Researcher: The target is the MTTase N-terminal domain of RimO, the ribosomal protein uS12 methylthiotransferase of Akkermansia muciniphila.

Target sequence: LTVGLISLGCPKNLVDSEIMIGHLQKAGMTMTPEPELADVMVVNTCAFIDQAKQEAIDAILDIVRARENGAYPENQKLIVAGCLSQRFRKELPALLPEVDAFIGPDQITKLPEIITQVMD

Starting minibinder: PKKMARVLQDVMDGVERYGDPEKYLEIFYLALYNDLKSKKAKKALEKYYKKLLKAMRAAGPGGNPRRPMILLYFTYRDLQ

Structure prediction before any mutation:
Amino acid sequence: LTVGLISLGCPKNLVDSEIMIGHLQKAGMTMTPEPELADVMVVNTCAFIDQAKQEAIDAILDIVRARENGAYPENQKLIVAGCLSQRFRKELPALLPEVDAFIGPDQITKLPEIITQVMD
Amino acid sequence: PKKMARVLQDVMDGVERYGDPEKYLEIFYLALYNDLKSKKAKKALEKYYKKLLKAMRAAGPGGNPRRPMILLYFTYRDLQ
Repeated sequence: LTVGLISLGCPKNLVDSEIMIGHLQKAGMTMTPEPELADVMVVNTCAFIDQAKQEAIDAILDIVRARENGAYPENQKLIVAGCLSQRFRKELPALLPEVDAFIGPDQITKLPEIITQVMD
Repeated sequence: PKKMARVLQDVMDGVERYGDPEKYLEIFYLALYNDLKSKKAKKALEKYYKKLLKAMRAAGPGGNPRRPMILLYFTYRDLQ
């Protein structure tokens, strides 16, 4: 499986992104910088300030639009991680139905398992 | 929280069916506005709503209210 990662915002997110990459590589997944090659896109979000929230929403909606326009693989999955998912977990599925999974910072070590579930 | 999630879903469904994004953004804004208790919070939400509406209009015809609705909800949560 090929995974793309977008890491937004704050220093904590950079650390969490490095942890996620490590777990994905141990699980035999390949990282790619090119979203059109990814089977799964992961957006690691920050919600601490308004600008971070705007960047997170813009990044997610850009991926959704790229899929609608045929730029990304037809069966690509989208996972949203980080503080945005933690703060708004109950509301986000209704706001962003195109996202296949929302995970909090406490679930980053389980990302390979979550990707496997989403790909089923 | 369940009541608000249902309102969000109903508005998102309506946007796809009726095609009037400003009307749906306004309906959603008013639901949030009326749920706030503080006059200061209501005024802050109104100010942000107007900013988001202006940005949506500047994006051109067929503006999608999803971005401003999501951002407006986040601000409402911060103001509670």

Modeller: All structures and binding effects here are computed, not measured.

Researcher: What does the binder mutation L71F do?

Modeller: Predicted affinity decreases. L71, on helix 4, rests against the target's Q54, and with phenylalanine the complex cannot be modelled reliably. The ring may be too bulky there. The starting design remains the incumbent, the best so far and the basis for the next step.

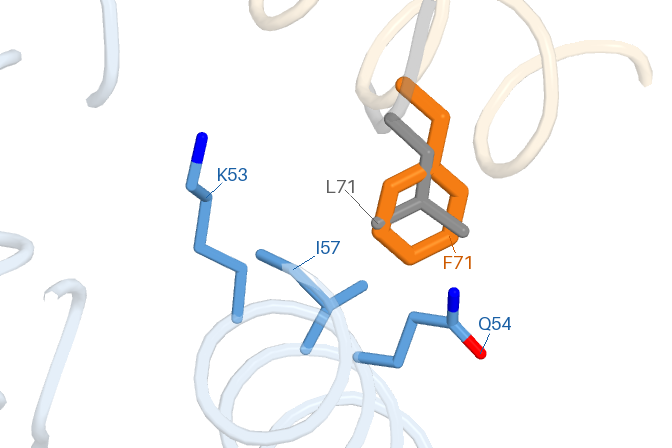
L71F beside target residues K53, Q54 and I57, with the old side chain gray, the new one orange and the target's residues blue. Throughout, dashed lines are the polar contacts of just the one model drawn; some don't hold up in repeat predictions, and the text doesn't count them.

Researcher: And I70Q, next door?

Modeller: That is expected to be a much weaker binder, so I70 stays. Isoleucine sits against the target's I57, L95 and L96. The variant's placement is uncertain, but a polar amide probably suits that hydrophobic patch poorly.

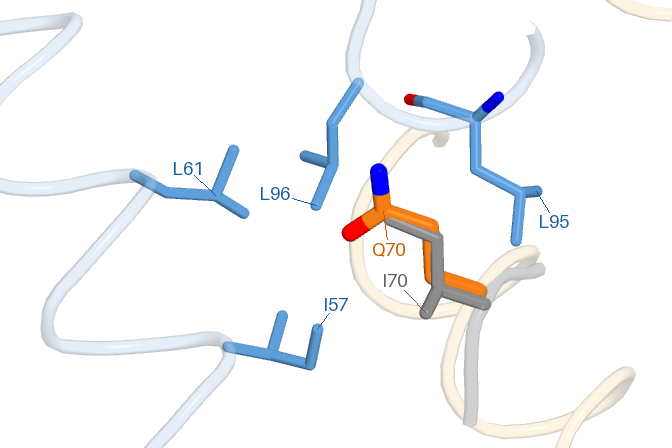
I70Q laid onto the earlier design's pose, with target residues I57, L61, L95 and L96.

Researcher: What about A55Q, on helix 3?

Modeller: Predicted affinity increases, making this the incumbent. Alanine has no consistent target contact, and glutamine only grazes the target's Q54. Elsewhere, the binder's K51 gains a salt bridge to target D50, while its N64 and R67 meet target L61, so the benefit may be indirect.

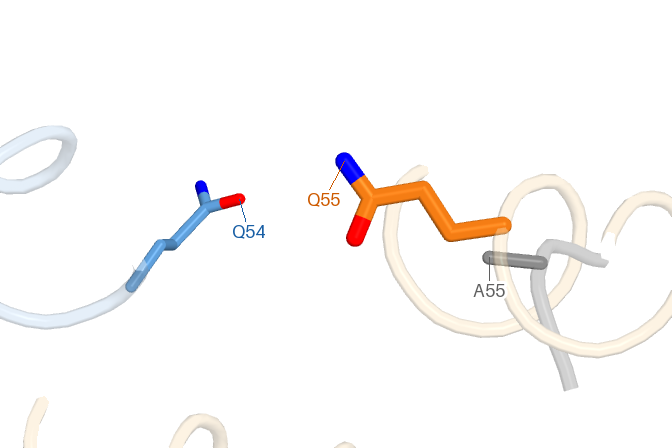
A55Q with the target's Q54.

Researcher: With Q55 in place, how does R66W fare?

Modeller: Predicted affinity decreases sharply, and the mutation is dropped. R66, on helix 4, forms a salt bridge with the target's E98. Tryptophan leaves the binding arrangement unclear, though a large neutral ring could not replace that charge pairing.

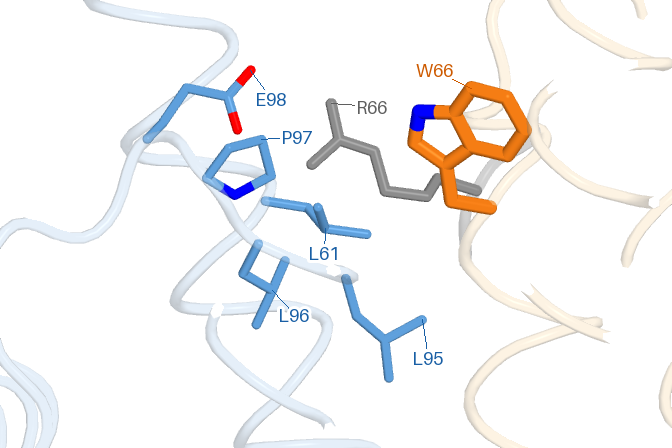
R66W among target residues L61, L95 and E98.

Researcher: What happens when Y73F removes a hydroxyl from helix 4?

Modeller: Predicted affinity is essentially unchanged, so the incumbent keeps Y73. Tyrosine touches the target's E91 and hydrogen-bonds to it, while phenylalanine lies against E91 and L95. Either the hydrogen bond adds little or the new contact compensates.

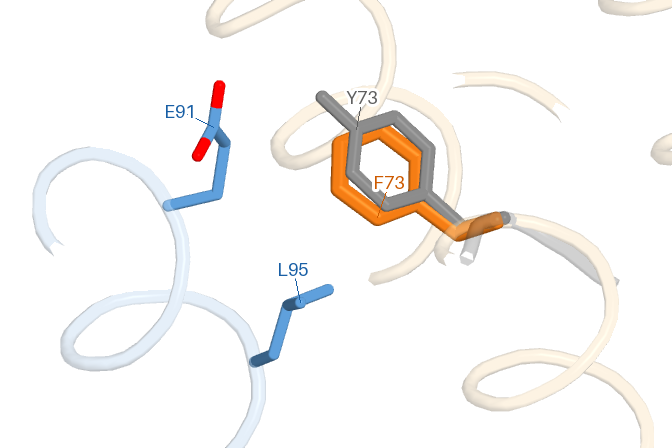
Y73F with the target's E91 and L95.

Researcher: And R67N, on the same helix?

Modeller: A far weaker binder is expected, and R67 is retained. Arginine hydrogen-bonds to the target's Q54, forms a salt bridge with D58 and leans on L61. Asparagine touches target I57 and hydrogen-bonds to D58, but has no charge. Neighbouring contacts shift too, with binder I70 losing target L95 and binder F74 gaining it. Arginine's reach and charge probably both matter.

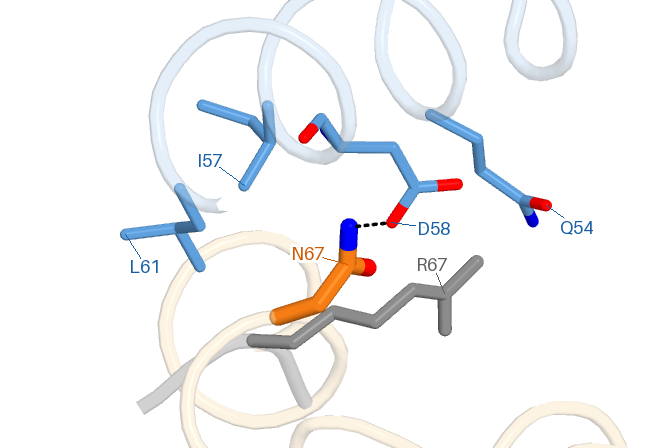
R67N with target residues Q54, I57, D58 and L61.

Researcher: Back on helix 3, what does Y48E do?

Modeller: It decreases predicted affinity and is set aside. Tyrosine lies against the target's D50 and hydrogen-bonds to it, whereas glutamate puts a negative charge beside that acid. The binder's D78 also ends up near D50, and its K51 loses the salt bridge there. Repulsion likely adds to the cost of the lost bonds.

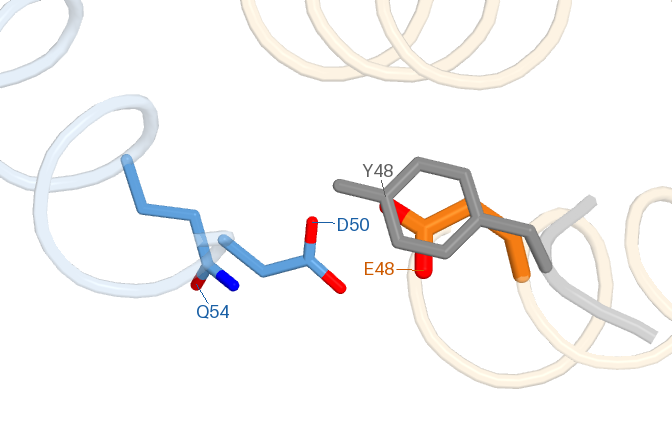
Y48E with the target's D50 and Q54.

Researcher: How about reversing a charge with R66E?

Modeller: This variant is expected to be a much weaker binder, so the incumbent stands. No dependable structure emerges, but replacing arginine with an acid would plausibly turn attraction to the target's E98 into repulsion.

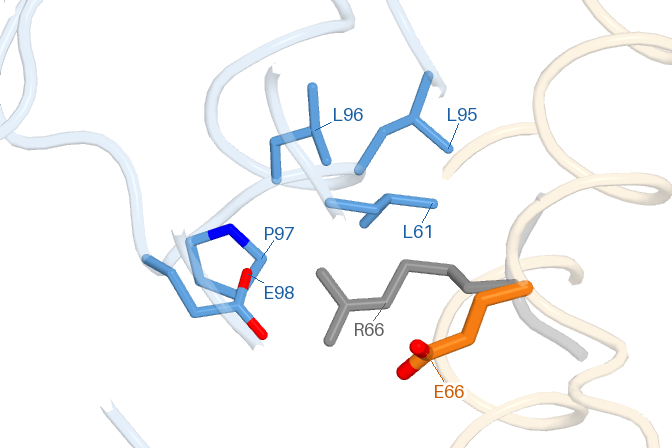
R66E near target residues L61, L95 and E98.

Researcher: And I70V, which shortens the side chain by one carbon?

Modeller: Predicted affinity decreases steeply, and isoleucine stays. Valine still reaches the target's I57 and L95 but misses L96. The binder also loses K51's salt bridge to target D50 and N64's contact with target L61. Together with I70Q, this suggests that the site needs both hydrophobicity and enough length.

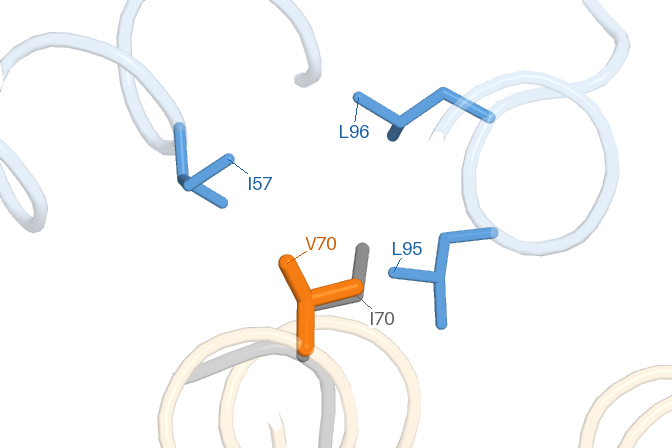
I70V with target residues I57, L95 and L96.

Researcher: What does R77K do, near the end of helix 4?

Modeller: Predicted affinity holds about level, leaving the incumbent as it is. Arginine forms a salt bridge with the target's E91, touches F88 and hydrogen-bonds to the backbone of R87. Lysine keeps only the salt bridge, so arginine's other contacts seem to bring little net benefit.

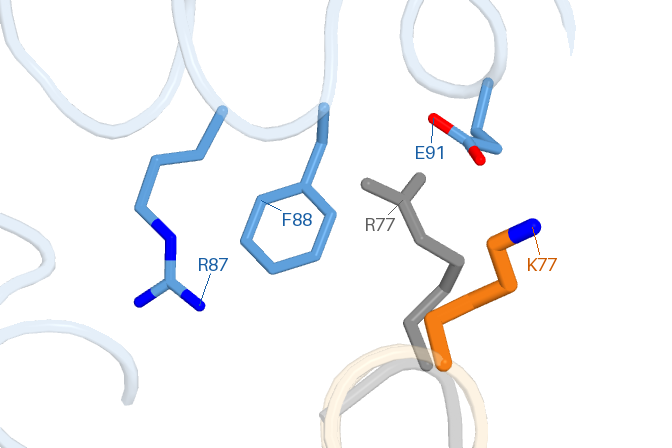
R77K with the target's R87, F88 and E91.

Researcher: And R77L at the same position?

Modeller: That is expected to be a stronger binder, and it becomes the incumbent. Leucine gives up the salt bridge and hydrogen bond and nestles against the target's F88 and E91. Binder Y48 and Q55 gain hydrogen bonds to target Q54, and binder F74 reaches target L95. Meanwhile, the binder's R67 and I70 lose touch with target L61 and L95 respectively, and its Y73 loses the hydrogen bond to E91. A nonpolar side chain may suit F88 better, though the wider shifts could contribute.

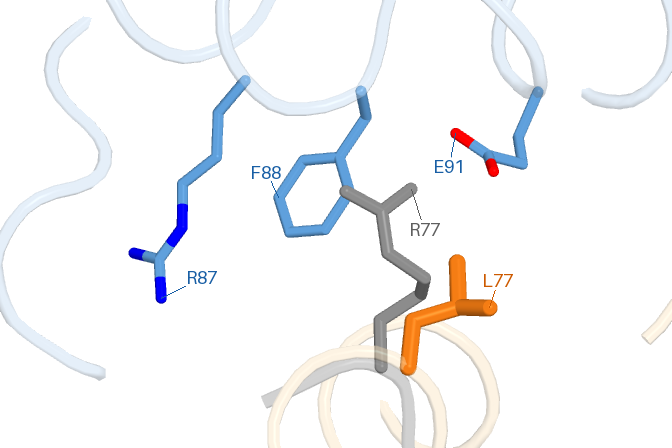
R77L beside target residues R87, F88 and E91.

Researcher: Now carrying Q55 and L77, what comes of R66G?

Modeller: There is a large decrease in predicted affinity, so R66 remains. In this incumbent, arginine lies along the target's L61, hydrogen-bonds to the backbone of L95 and pairs with E98. The variant's position is unresolved, but glycine has no side chain for those jobs and may also loosen the helix.

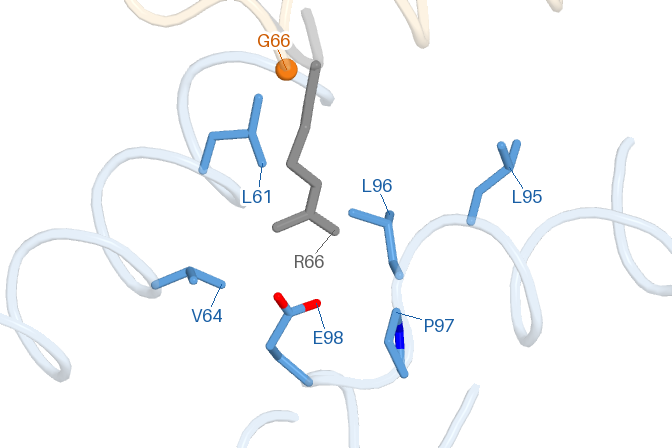
R66G with target residues L61, V64, L95 and E98.

Researcher: What about L8F, over on helix 1?

Modeller: Predicted affinity increases greatly, and F8 joins the incumbent. Both side chains contact the target's L95, and the binder's I70 now regains its own contact with that residue. The larger ring may fill out this hydrophobic cluster, although the contacts alone hardly explain so large a gain.

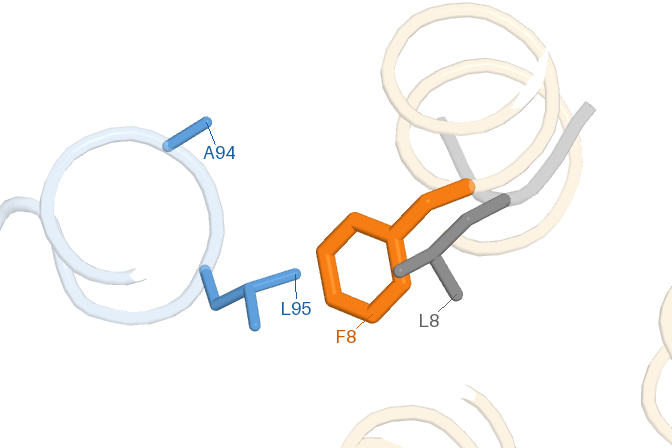
L8F with the target's A94 and L95.

Researcher: On that background, how does Y48M do?

Modeller: It is expected to be a weaker binder, so Y48 stays. Methionine still touches the target's D50 but lacks the hydrogen bond, and the binder's K51 again loses its salt bridge. Since a neutral replacement also fares worse, tyrosine may be supporting a polar network around D50.

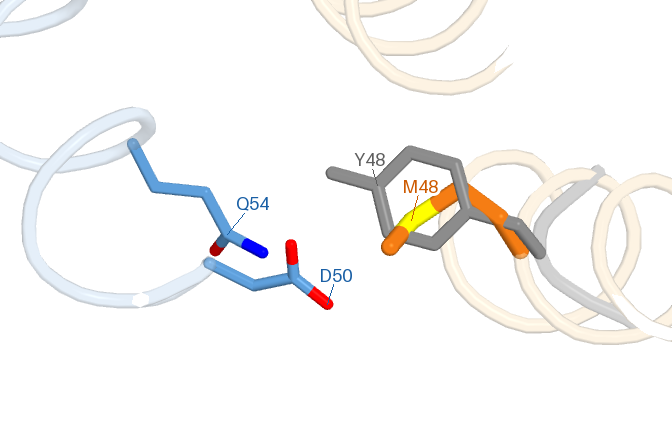
Y48M beside target residues D50 and Q54.

Researcher: And the same substitution on helix 4, Y73M?

Modeller: Predicted affinity barely moves, and the mutation is not carried forward. Here tyrosine simply rests on the target's L95, as does methionine. Taken with Y73F, this suggests that neither the hydroxyl nor the ring is essential.

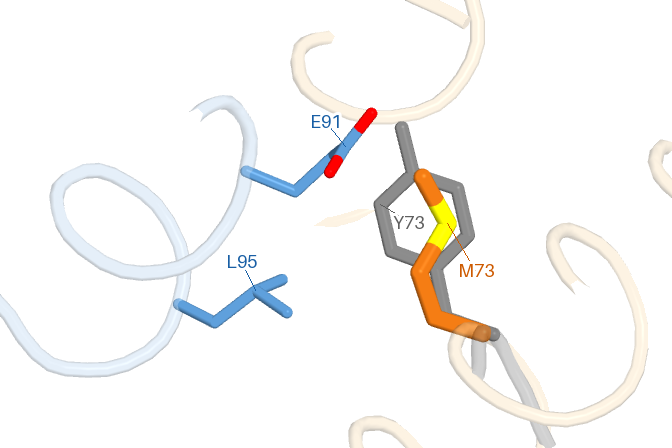
Y73M with target residues E91 and L95.

Researcher: What does adding a charge with Q55R do?

Modeller: Predicted affinity decreases, so Q55 is kept. Arginine preserves glutamine's hydrogen bond to the target's Q54 and adds a salt bridge to D58, so the contacts do not explain the result. One possibility is that a second arginine is unfavorable where the binder's R67 already pairs with D58.

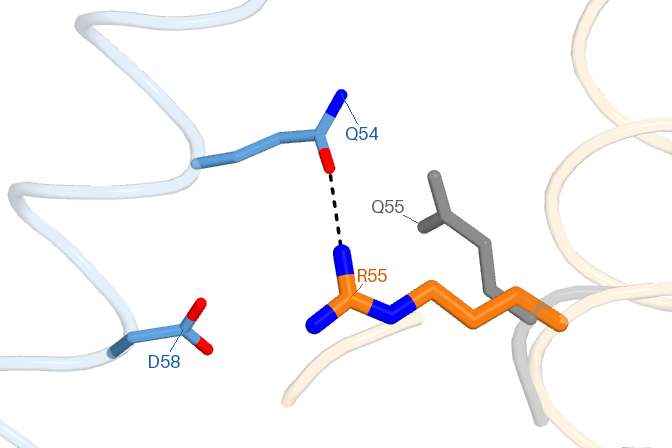
Q55R with the target's Q54 and D58.

Researcher: And adding a hydroxyl with F74Y?

Modeller: A much weaker binder is expected, and the incumbent holds. F74, on helix 4, sits among the target's I57, L84, F88, L92 and L95. Tyrosine hydrogen-bonds to L84's backbone and touches target K53, but loses I57 and L95. Binder R67 and I70 gain contact with target L61, while binder D78 loses its salt bridge to K53 and binder G62 its backbone hydrogen bond to target R65. Accommodating a hydroxyl in this hydrophobic pocket probably displaces the ring and disturbs the interface.

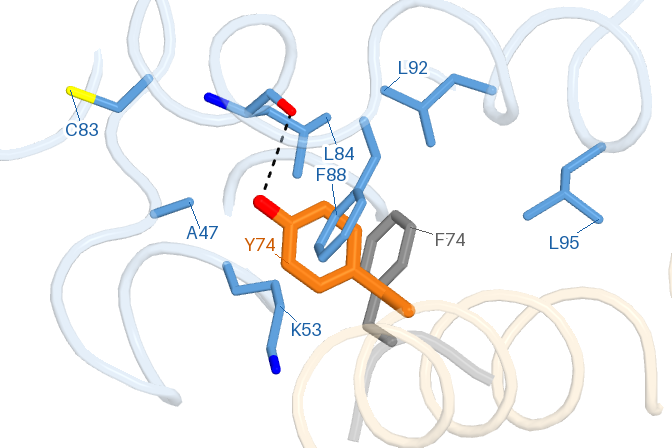
F74Y among target residues K53, L84, F88, L92 and L95.

Researcher: Which design ranks highest overall?

Modeller: The one combining L8F, A55Q and R77L, which is expected to be a far stronger binder than the start and has a confidently modelled interface.

Final sequence: PKKMARVFQDVMDGVERYGDPEKYLEIFYLALYNDLKSKKAKKALEKYYKKLLKQMRAAGPGGNPRRPMILLYFTYLDLQ

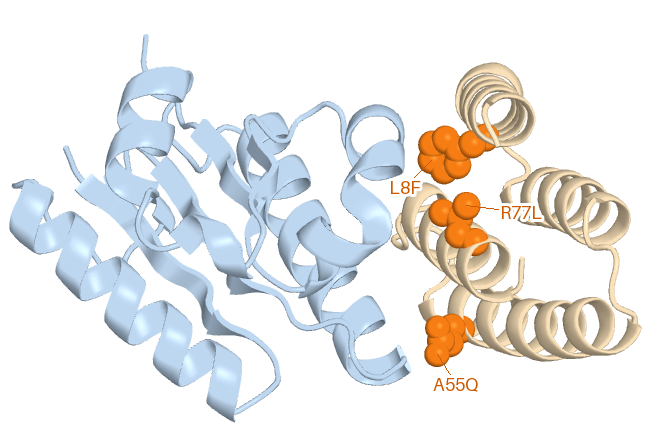
The whole final complex, with the target pale blue, the binder pale orange and the side chains that differ from the start as orange spheres.

Researcher: So what does this target want from a binder?

Modeller: The predictions favor a closely fitted hydrophobic centre, carried mainly by helix 4. The binder's I70 and F74 cover the target patch around I57, L84, F88, L92, L95 and L96. Beside them, phenylalanine is preferred to leucine at binder position 8, and leucine to a basic residue at 77. Position 73 tolerates tyrosine, phenylalanine or methionine.

Around that centre, they favor specific polar partners: binder R66 for target E98, binder R67 for target D58 and Q54, binder Y48 and K51 for target D50, and binder Q55 for target Q54. The binder's D78 pairs with target K53 and R87, though no step tests it or K51 directly.

On the binder, the predictions argue against shortening I70, adding polarity at 70 or 74, putting phenylalanine at 71 or arginine at 55, and replacing Y48, R66 or R67. Acids facing the target's D50 or E98 are also disfavored.